# Side-chain replacements in a minibinder against a DUF2383 protein

The binder covers a helical surface of a DUF2383 domain-containing protein from Gammaproteobacteria, where exposed leucines lie among arginines and acidic side chains. It is a minibinder of 94 residues, and it initially meets this surface with its second and third helices.

Target sequence: MSTVQSGHAIRELNQIIGIARDGHDIYARAVADDGTQDPQLNALMMRMAAAKMQVIDGVTRLVRDAGGQPARHRTLAGSLRGGFGRLGTVLGDAGIQYASESQAAEARLVRALEVAARDGALTAHARRTLNGMLLETRLGWDDMRQEVDDLRGRDA

Starting binder: MSKKEKKKAKKEAKKEVKRARRLLKRKLSVKEILEILLQLAKDFVTIPDDEVFEPVYKQYKKFRRKASNNPEDAKKAFRKFIKSLEKIFKKALK

Computed backbone of the complex, before any changes:
Amino acid sequence: MSTVQSGHAIRELNQIIGIARDGHDIYARAVADDGTQDPQLNALMMRMAAAKMQVIDGVTRLVRDAGGQPARHRTLAGSLRGGFGRLGTVLGDAGIQYASESQAAEARLVRALEVAARDGALTAHARRTLNGMLLETRLGWDDMRQEVDDLRGRDA
Amino acid sequence: MSKKEKKKAKKEAKKEVKRARRLLKRKLSVKEILEILLQLAKDFVTIPDDEVFEPVYKQYKKFRRKASNNPEDAKKAFRKFIKSLEKIFKKALK
């Protein structure tokens, strides 16, 4: 049944897109700045950027299928937080600073995916798709946390 | 979950396990094996049951960590992961 979805469901999906864009921008900046210099951390940043793009693309399709207009921009909060990743040399490794900045974005993404995956206003297909994204997001978040811990232990 | 939905979920889970075991017969790099392991975990959490997500997530992390830099150890870990998924589903769908 192809029907117009509720405005609430579209807003939930668009929030996921915006949060995923926030996370993607952090990782894209880290890769572009070459500020991580650690090959393993840089590879993880690249994988995380690709993973956020997969979320953005997949949820954009869900919004379009529901008849909504996909979000095109980062969240307002994410826009206000940008710009301080380069202070890492004063306060520590620039890569650790980018990874730390990403933690809040990943936590927000996990929560938004959890809410949407349980929302009965979405189709079963949409909820299953979001559940797969949730698994990948939690795994990526754990991987980034472990890499930050490893880097901090190396510098201790 | 209804008896009909449980039977369908068990059939889908068995199909995904059979496909994964067939793929493991190929000559694969460690990276390719880990990609197959991740996809199997994703397939299992898309079969709806809240009791499945957390156990699958935890077991995936455990066996991914046990996978080494050589394909034989990675395949060994993956076979154990498959067995753990079968147990998770059997318990969840009782």
């Amino acid at each position: 049944m192809s029907t117009v979805q509720s405005g609430h469901a579209i807003r939930e999906l668009n929030q996921i897109i915006g949060i995923a864009r926030d996370g993607h921008d952090i990782y894209a900046r880290a890769v572009a700045d070459d500020g991580t210099q650690d090959p393993q951390l840089n590879a993880l940043m690249m994988r995380m950027a690709a993973a956020k793009m997969q979320v953005i693309d997949g949820v954009t399709r869900l919004v379009r299928d529901a008849g909504g207009q996909p979000a095109r921009h980062r969240t307002l909060a994410g826009s206000l937080r940008g710009g301080f990743g380069r202070l890492g040399t004063v306060l520590g490794d620039a890569g650790i600073q980018y990874a730390s900045e990403s933690q809040a974005a990943e936590a927000r993404l996990v929560r938004a995916l959890e809410v949407a995956a349980r929302d009965g206003a979405l189709t079963a297909h949409a909820r299953r798709t979001l559940n797969g994204m949730l698994l990948e997001t939690r795994l990526g978040w754990d991987d980034m946390r472990q890499e930050v811990d490893d880097l901090r232990g190396r510098d201790a | 979950m209804s008896k009909k939905e449980k039977k369908k979920a068990k059939k889908e889970a068995k199909k995904e396990v059979k496909r994964a075991r067939r793929l493991l017969k190929r000559k694969l790099s460690v990276k390719e094996i880990l990609e197959i392991l991740l996809q199997l975990a994703k397939d299992f959490v898309t079969i709806p049951d809240d009791e499945v997500f957390e156990p699958v997530y935890k077991q995936y992390k455990k066996f991914r960590r046990k996978a080494s830099n050589n394909p034989e150890d990675a395949k060994k870990a993956f076979r154990k992961f498959i067995k753990s998924l079968e147990k998770i589903f059997k318990k969840a769908l009782k």

All structures and changes in binding described here come from computation, not experiment. Each variant is built on the working design, the best so far, and compared with it.

## D50E/F53E/R64K

All three positions lie in binder helix 3. F53 packs against the target's L134, L135 and R138, while D50 and R64 form salt bridges with the target's R118 and D143, respectively.

The variant ranks far lower and cannot be placed reliably on the target. Putting a charge against leucines is the likeliest cause, since the other replacements conserve charge.

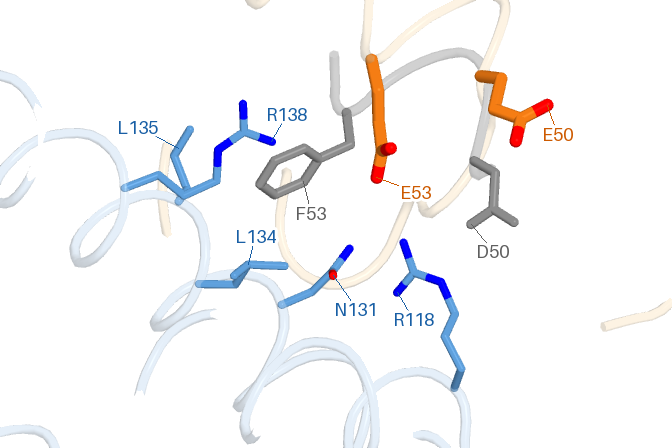
F53E and D50E, overlaid on the earlier pose near target R118, L134, L135 and R138, with old side chains gray, new ones orange and target residues blue. Each close-up shows one of several predicted models, with close polar atoms joined by dashes; the text counts only contacts that most of the models share.

## P48D/F53Y/R64M

The binder's P48, in helix 2, has no lasting target contact. F53 rests on the target's leucines, and R64 pairs with target D143.

The modelled interface deteriorates sharply, leaving no trustworthy pose. Tyrosine brings a hydroxyl to a largely nonpolar site and methionine cannot form a salt bridge, but their effects cannot be separated from that of P48D.

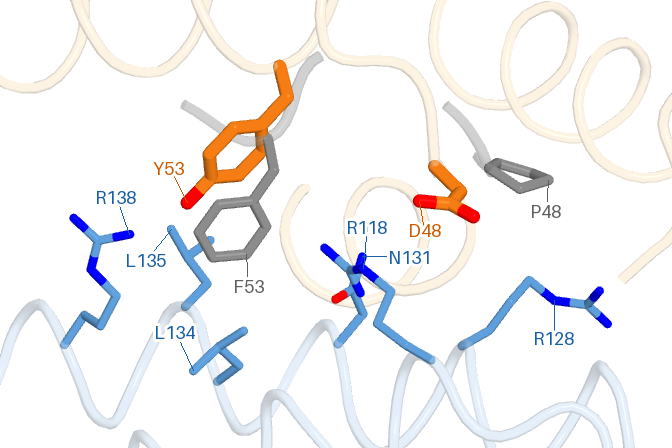
F53Y and P48D, overlaid on the earlier pose near target R128, L134, L135 and R138.

## F53Y/R64K

These replacements keep an aromatic ring where F53 meets target L134, L135 and R138, and a positive charge where R64 meets target D143.

This variant ranks lower. Y53 retains the packing and adds a hydrogen bond to the backbone of target L135, and K64 keeps the salt bridge. The contacts do not explain the decline, though the new bond may not repay the cost of taking a hydroxyl out of water.

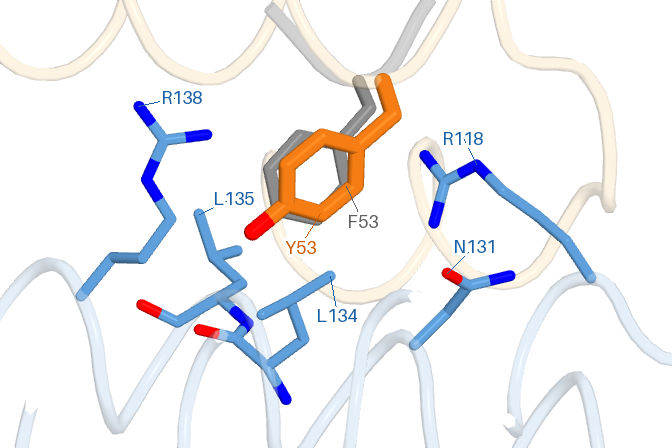
F53Y beside target L134, L135 and R138.

## D50N/R64Q

Neutral amides replace the binder's D50 and R64, which pair with target R118 and D143 at opposite ends of the site.

The ranking is essentially unchanged, and the working design stays. N50 only grazes R118, and Q64 makes no steady contact. Both salt bridges therefore seem dispensable, at least with these polar substitutes. Exposed ion pairs often contribute little because water competes for both partners.

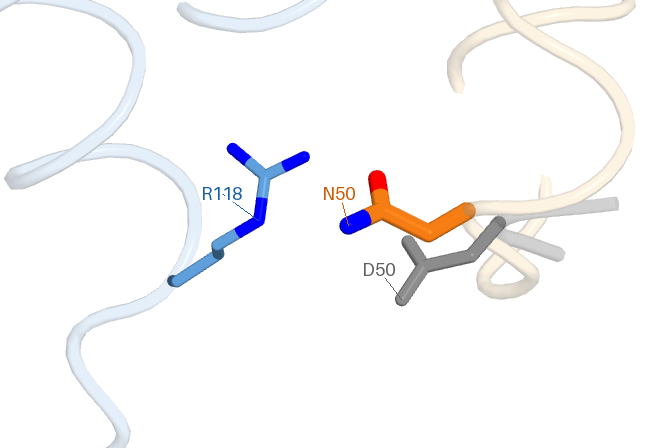
D50N beside target R118.

## A41G/R64M

A41, in binder helix 2, just brushes target L135. R64 supplies the ion pair with target D143.

The variant ranks much lower, with no dependable binding pose. Glycine may loosen the helix, or methionine may suit the acidic end of the site poorly. Loss of the salt bridge alone seems insufficient, given the result with glutamine.

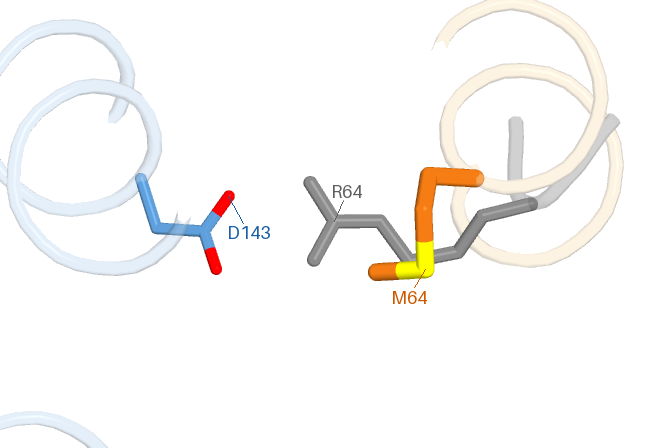
R64M, overlaid on the earlier pose near target D143.

## D50A/R64L

The binder's salt bridges from D50 to target R118 and from R64 to target D143 now give way to nonpolar side chains.

The modelled interface deteriorates severely, and the binder's position becomes uncertain. Amides at these same positions are tolerated, which suggests that at least one prefers a polar residue.

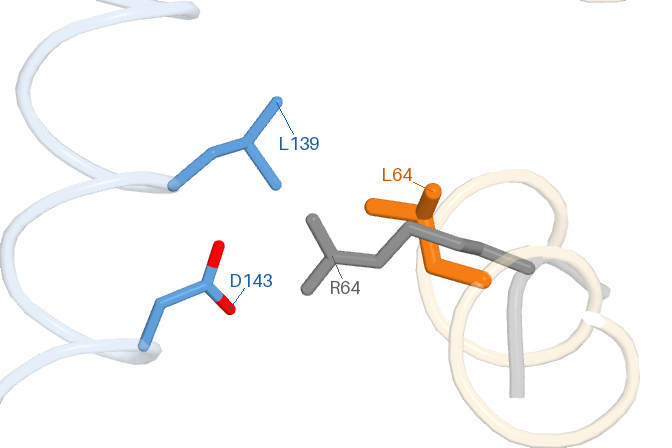
R64L, overlaid on the earlier pose near target L139 and D143.

## V45L/F53Y/E54Y

V45, in binder helix 2, packs on target L135 and hydrogen-bonds through its backbone to target N131. F53 also touches L135, while its neighbor E54 forms a salt bridge with target R138.

This combination ranks far lower and yields no convincing complex. Three larger side chains may crowd the center of the interface, and tyrosine at 54 cannot balance the arginine's charge.

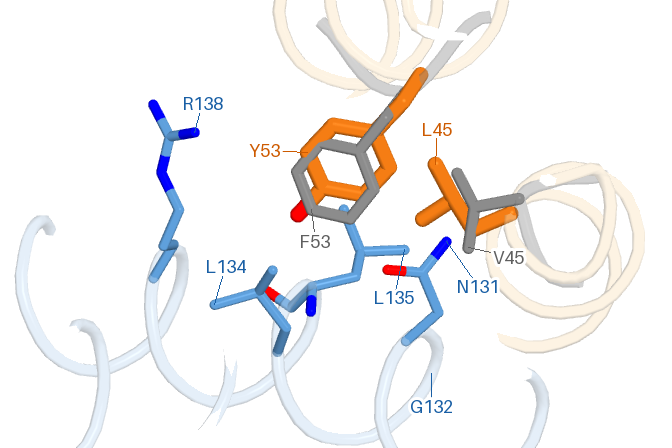
F53Y and V45L, overlaid on the earlier pose near target N131, L135 and R138.

## V45S/D50T

Hydroxyl-bearing residues replace the binder's V45, which contacts target N131 and L135, and D50, which pairs with target R118.

The modelled interface deteriorates. S45 loses the packing on L135 and only skims N131, and T50 has no persistent contact. Since the R118 bridge already appears expendable, losing valine's nonpolar contact is the more plausible cause.

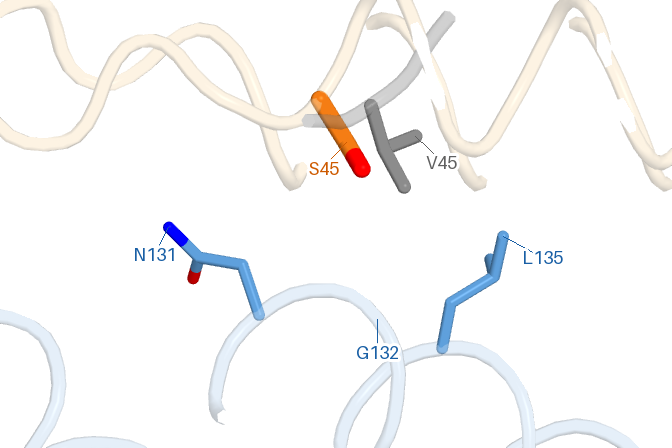
V45S beside target N131, G132 and L135.

## A41M/F53W

Both replacements add bulk near target L135, which the binder's A41 touches lightly and F53 packs against.

The variant falls to a far lower rank, without a reliable pose. There may be too little room for methionine, tryptophan or both. A hydrophobic patch constrains shape as well as chemistry.

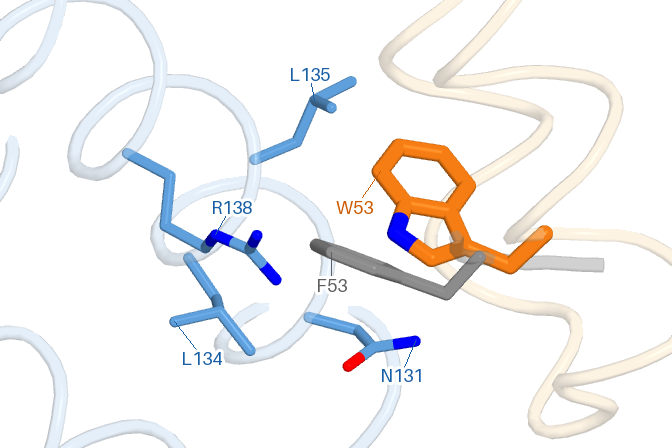
F53W, overlaid on the earlier pose near target L134, L135 and R138.

## Q39K/P48G

Q39 and P48 both belong to binder helix 2, and neither contacts the target consistently.

The variant ranks higher and becomes the working design. K39 and G48 make no steady contacts either, so the benefit is presumably indirect. Glycine could relax the backbone at the end of the helix, or lysine could alter the surface electrostatics.

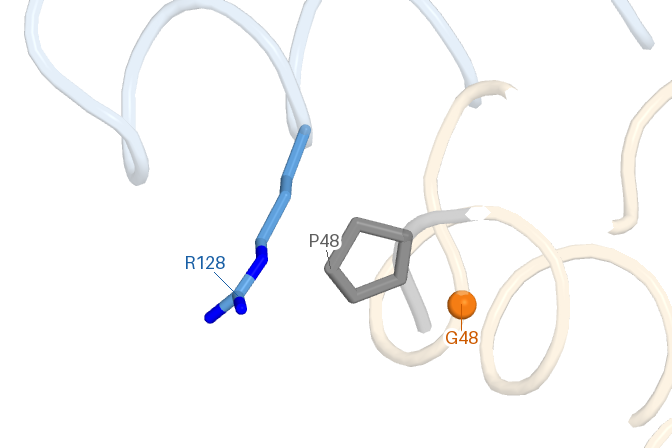
P48G near target R128.

## T46D/I47N/R64L

Near the end of binder helix 2, T46 packs on target R128, while I47 has no regular target partner. R64 still pairs with target D143.

The modelled interface deteriorates badly, and no pose is well supported. Aspartate might be expected to suit R128, but any benefit could be masked by leucine at 64 or by the loss of I47, which may support the binder's own fold.

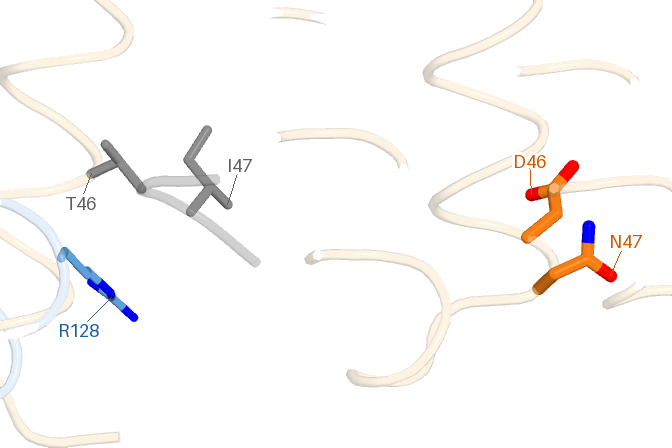
T46D and I47N, overlaid on the earlier pose near target R128.

## I47G/D50H/R64L

In the working design, D50 now only grazes target R118 and N131. The binder's I47 makes no steady target contact, and R64 bridges to target D143.

Ranking far lower, this variant has no credible docked position. R64L is a recurring suspect, although a second glycine beside G48 could also make the backbone too flexible.

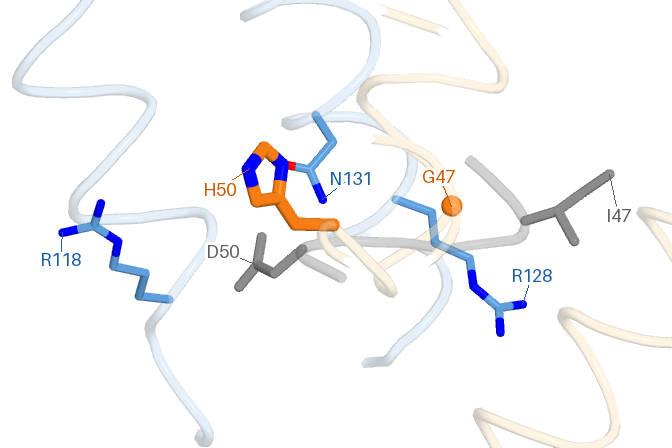
D50H and I47G, overlaid on the earlier pose near target R118, R128 and N131.

## F53M/R64F

A flexible chain replaces the binder's F53 ring against target L134, L135 and R138, while a ring replaces R64 opposite target D143.

The result ranks much lower, and its placement is unresolved. Methionine may fill the leucine patch less well than a flat ring, and phenylalanine offers an aspartate no good polar partner. Either could be responsible.

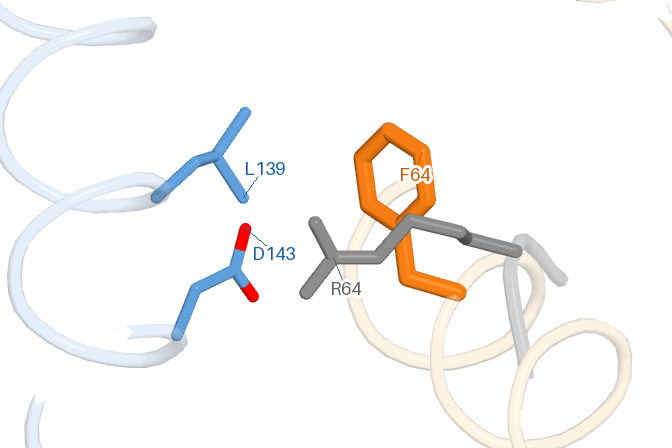
R64F, overlaid on the earlier pose near target L139 and D143.

## D50S/Y57L

Y57, in binder helix 3, packs on target L135, R138 and L139 and hydrogen-bonds to target D142. D50 touches target R118 and N131 only lightly.

The modelled interface improves, and both replacements enter the working design. L57 keeps the packing without the hydrogen bond, and S50 has no lasting contact. Nonpolar packing thus seems the main job of position 57, though the gain could come from removing the poorly paired charge at 50.

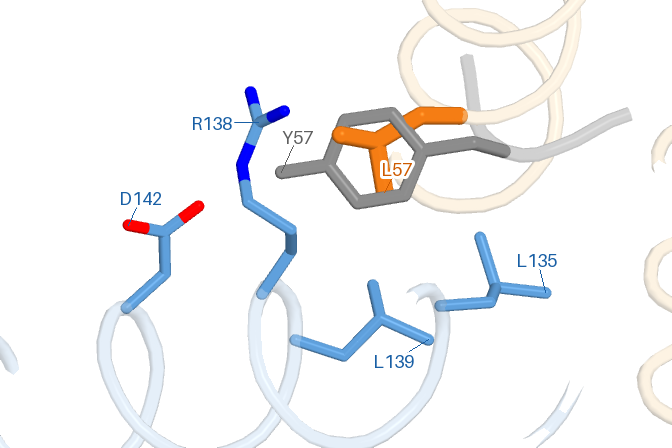
Y57L beside target L135, R138, L139 and D142.

## Y60L/K61L

Y60 and K61, in binder helix 3, both pack on target L139, and K61 also forms a salt bridge with target D142.

The variant ranks lower. L60 reaches both L135 and L139, and L61 packs on L139 and D142. The binder's R64 also gains packing on L139, and its R65 pairs with D142. These added contacts may fail to offset the loss of the tyrosine ring or the placement of leucine against a carboxylate.

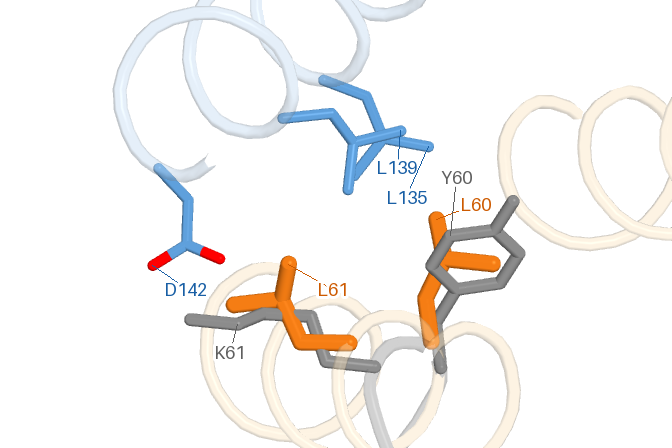
K61L and Y60L beside target L135, L139 and D142.

## E35D/T46E/L57Y

In binder helix 2, E35 has no steady target contact and T46 packs on target R128. L57, which packs on target L135, R138 and L139, reverts to tyrosine.

This variant ranks higher and takes over as the working design. Y57 regains the hydrogen bond to D142, E46 packs on R128 and G132, and D35 remains without a target partner. Elsewhere, the binder's E12 gains a salt bridge with R128 and its D49 a hydrogen bond to target N131, while its K42 loses contact with G132. A better fit around R128 may contribute, as may the restored hydroxyl, but no replacement is tested alone.

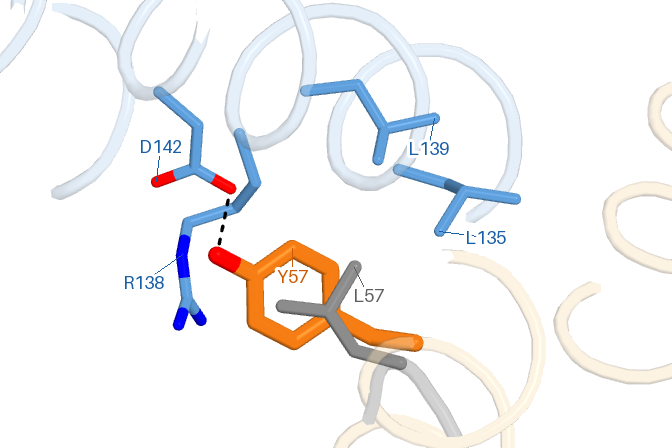
L57Y beside target L135, R138, L139 and D142.

## K31L/R64L/S68R

The binder's K31, in helix 2, and S68, in helix 3, have no persistent target contacts. R64 pairs with target D143.

The modelled interface deteriorates greatly, and no reliable pose emerges. An arginine one helical turn away does not rescue the variant. The result fits a preference for polar residues at 64, although the other replacements may share the blame.

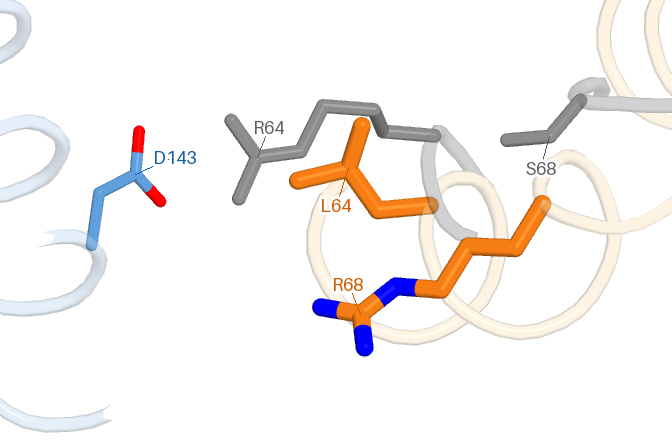
R64L and S68R, overlaid on the earlier pose near target D143.

## The resulting design

The best design overall carries E35D/Q39K/T46E/P48G/D50S, with position 57 back to its original tyrosine. It ranks far higher than the starting binder, and its interface is predicted with confidence.

Final binder: MSKKEKKKAKKEAKKEVKRARRLLKRKLSVKEILDILLKLAKDFVEIGDSEVFEPVYKQYKKFRRKASNNPEDAKKAFRKFIKSLEKIFKKALK

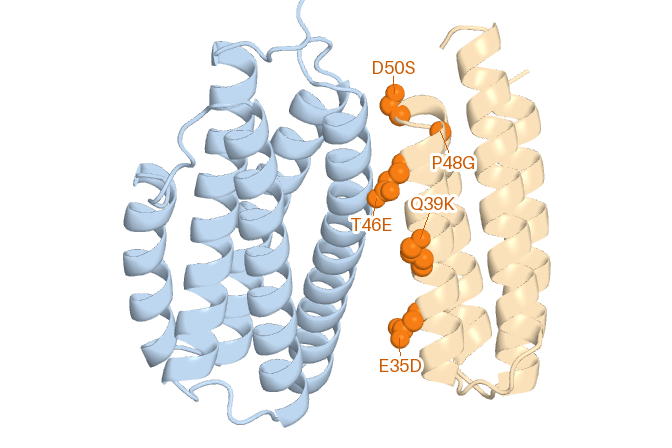
The whole final complex, with the target pale blue, the binder pale orange and side chains that differ from the start as orange spheres.

## What this target wants from a binder

The predictions favor a closely fitted nonpolar center over the target's L134, L135 and L139, supplied by the binder's V45, F53, Y57 and Y60. Valine at 45 and phenylalanine at 53 are best kept, since every variant that changes either ranks lower, though always alongside other replacements. Position 57 accepts leucine or tyrosine, with tyrosine also reaching target D142.

Around that center, the favored design offers complementary polar groups. Binder E12 and E46 meet target R128, D49 meets N131, and E54 pairs with R138. Binder K42, K61 and R64 pair with target E136, D142 and D143, respectively. The bridge to target R118 appears unnecessary, and serine serves at binder position 50.

The predictions argue most consistently against hydrophobic residues at binder position 64. Glutamine is tolerated there, but every variant with leucine, methionine or phenylalanine ranks far lower. They also discourage, more tentatively, extra bulk or charge against target L135 and replacing both Y60 and K61 with leucine. Positions outside the contact surface deserve attention too, as Q39K/P48G improves predicted binding without either residue making steady contact with the target.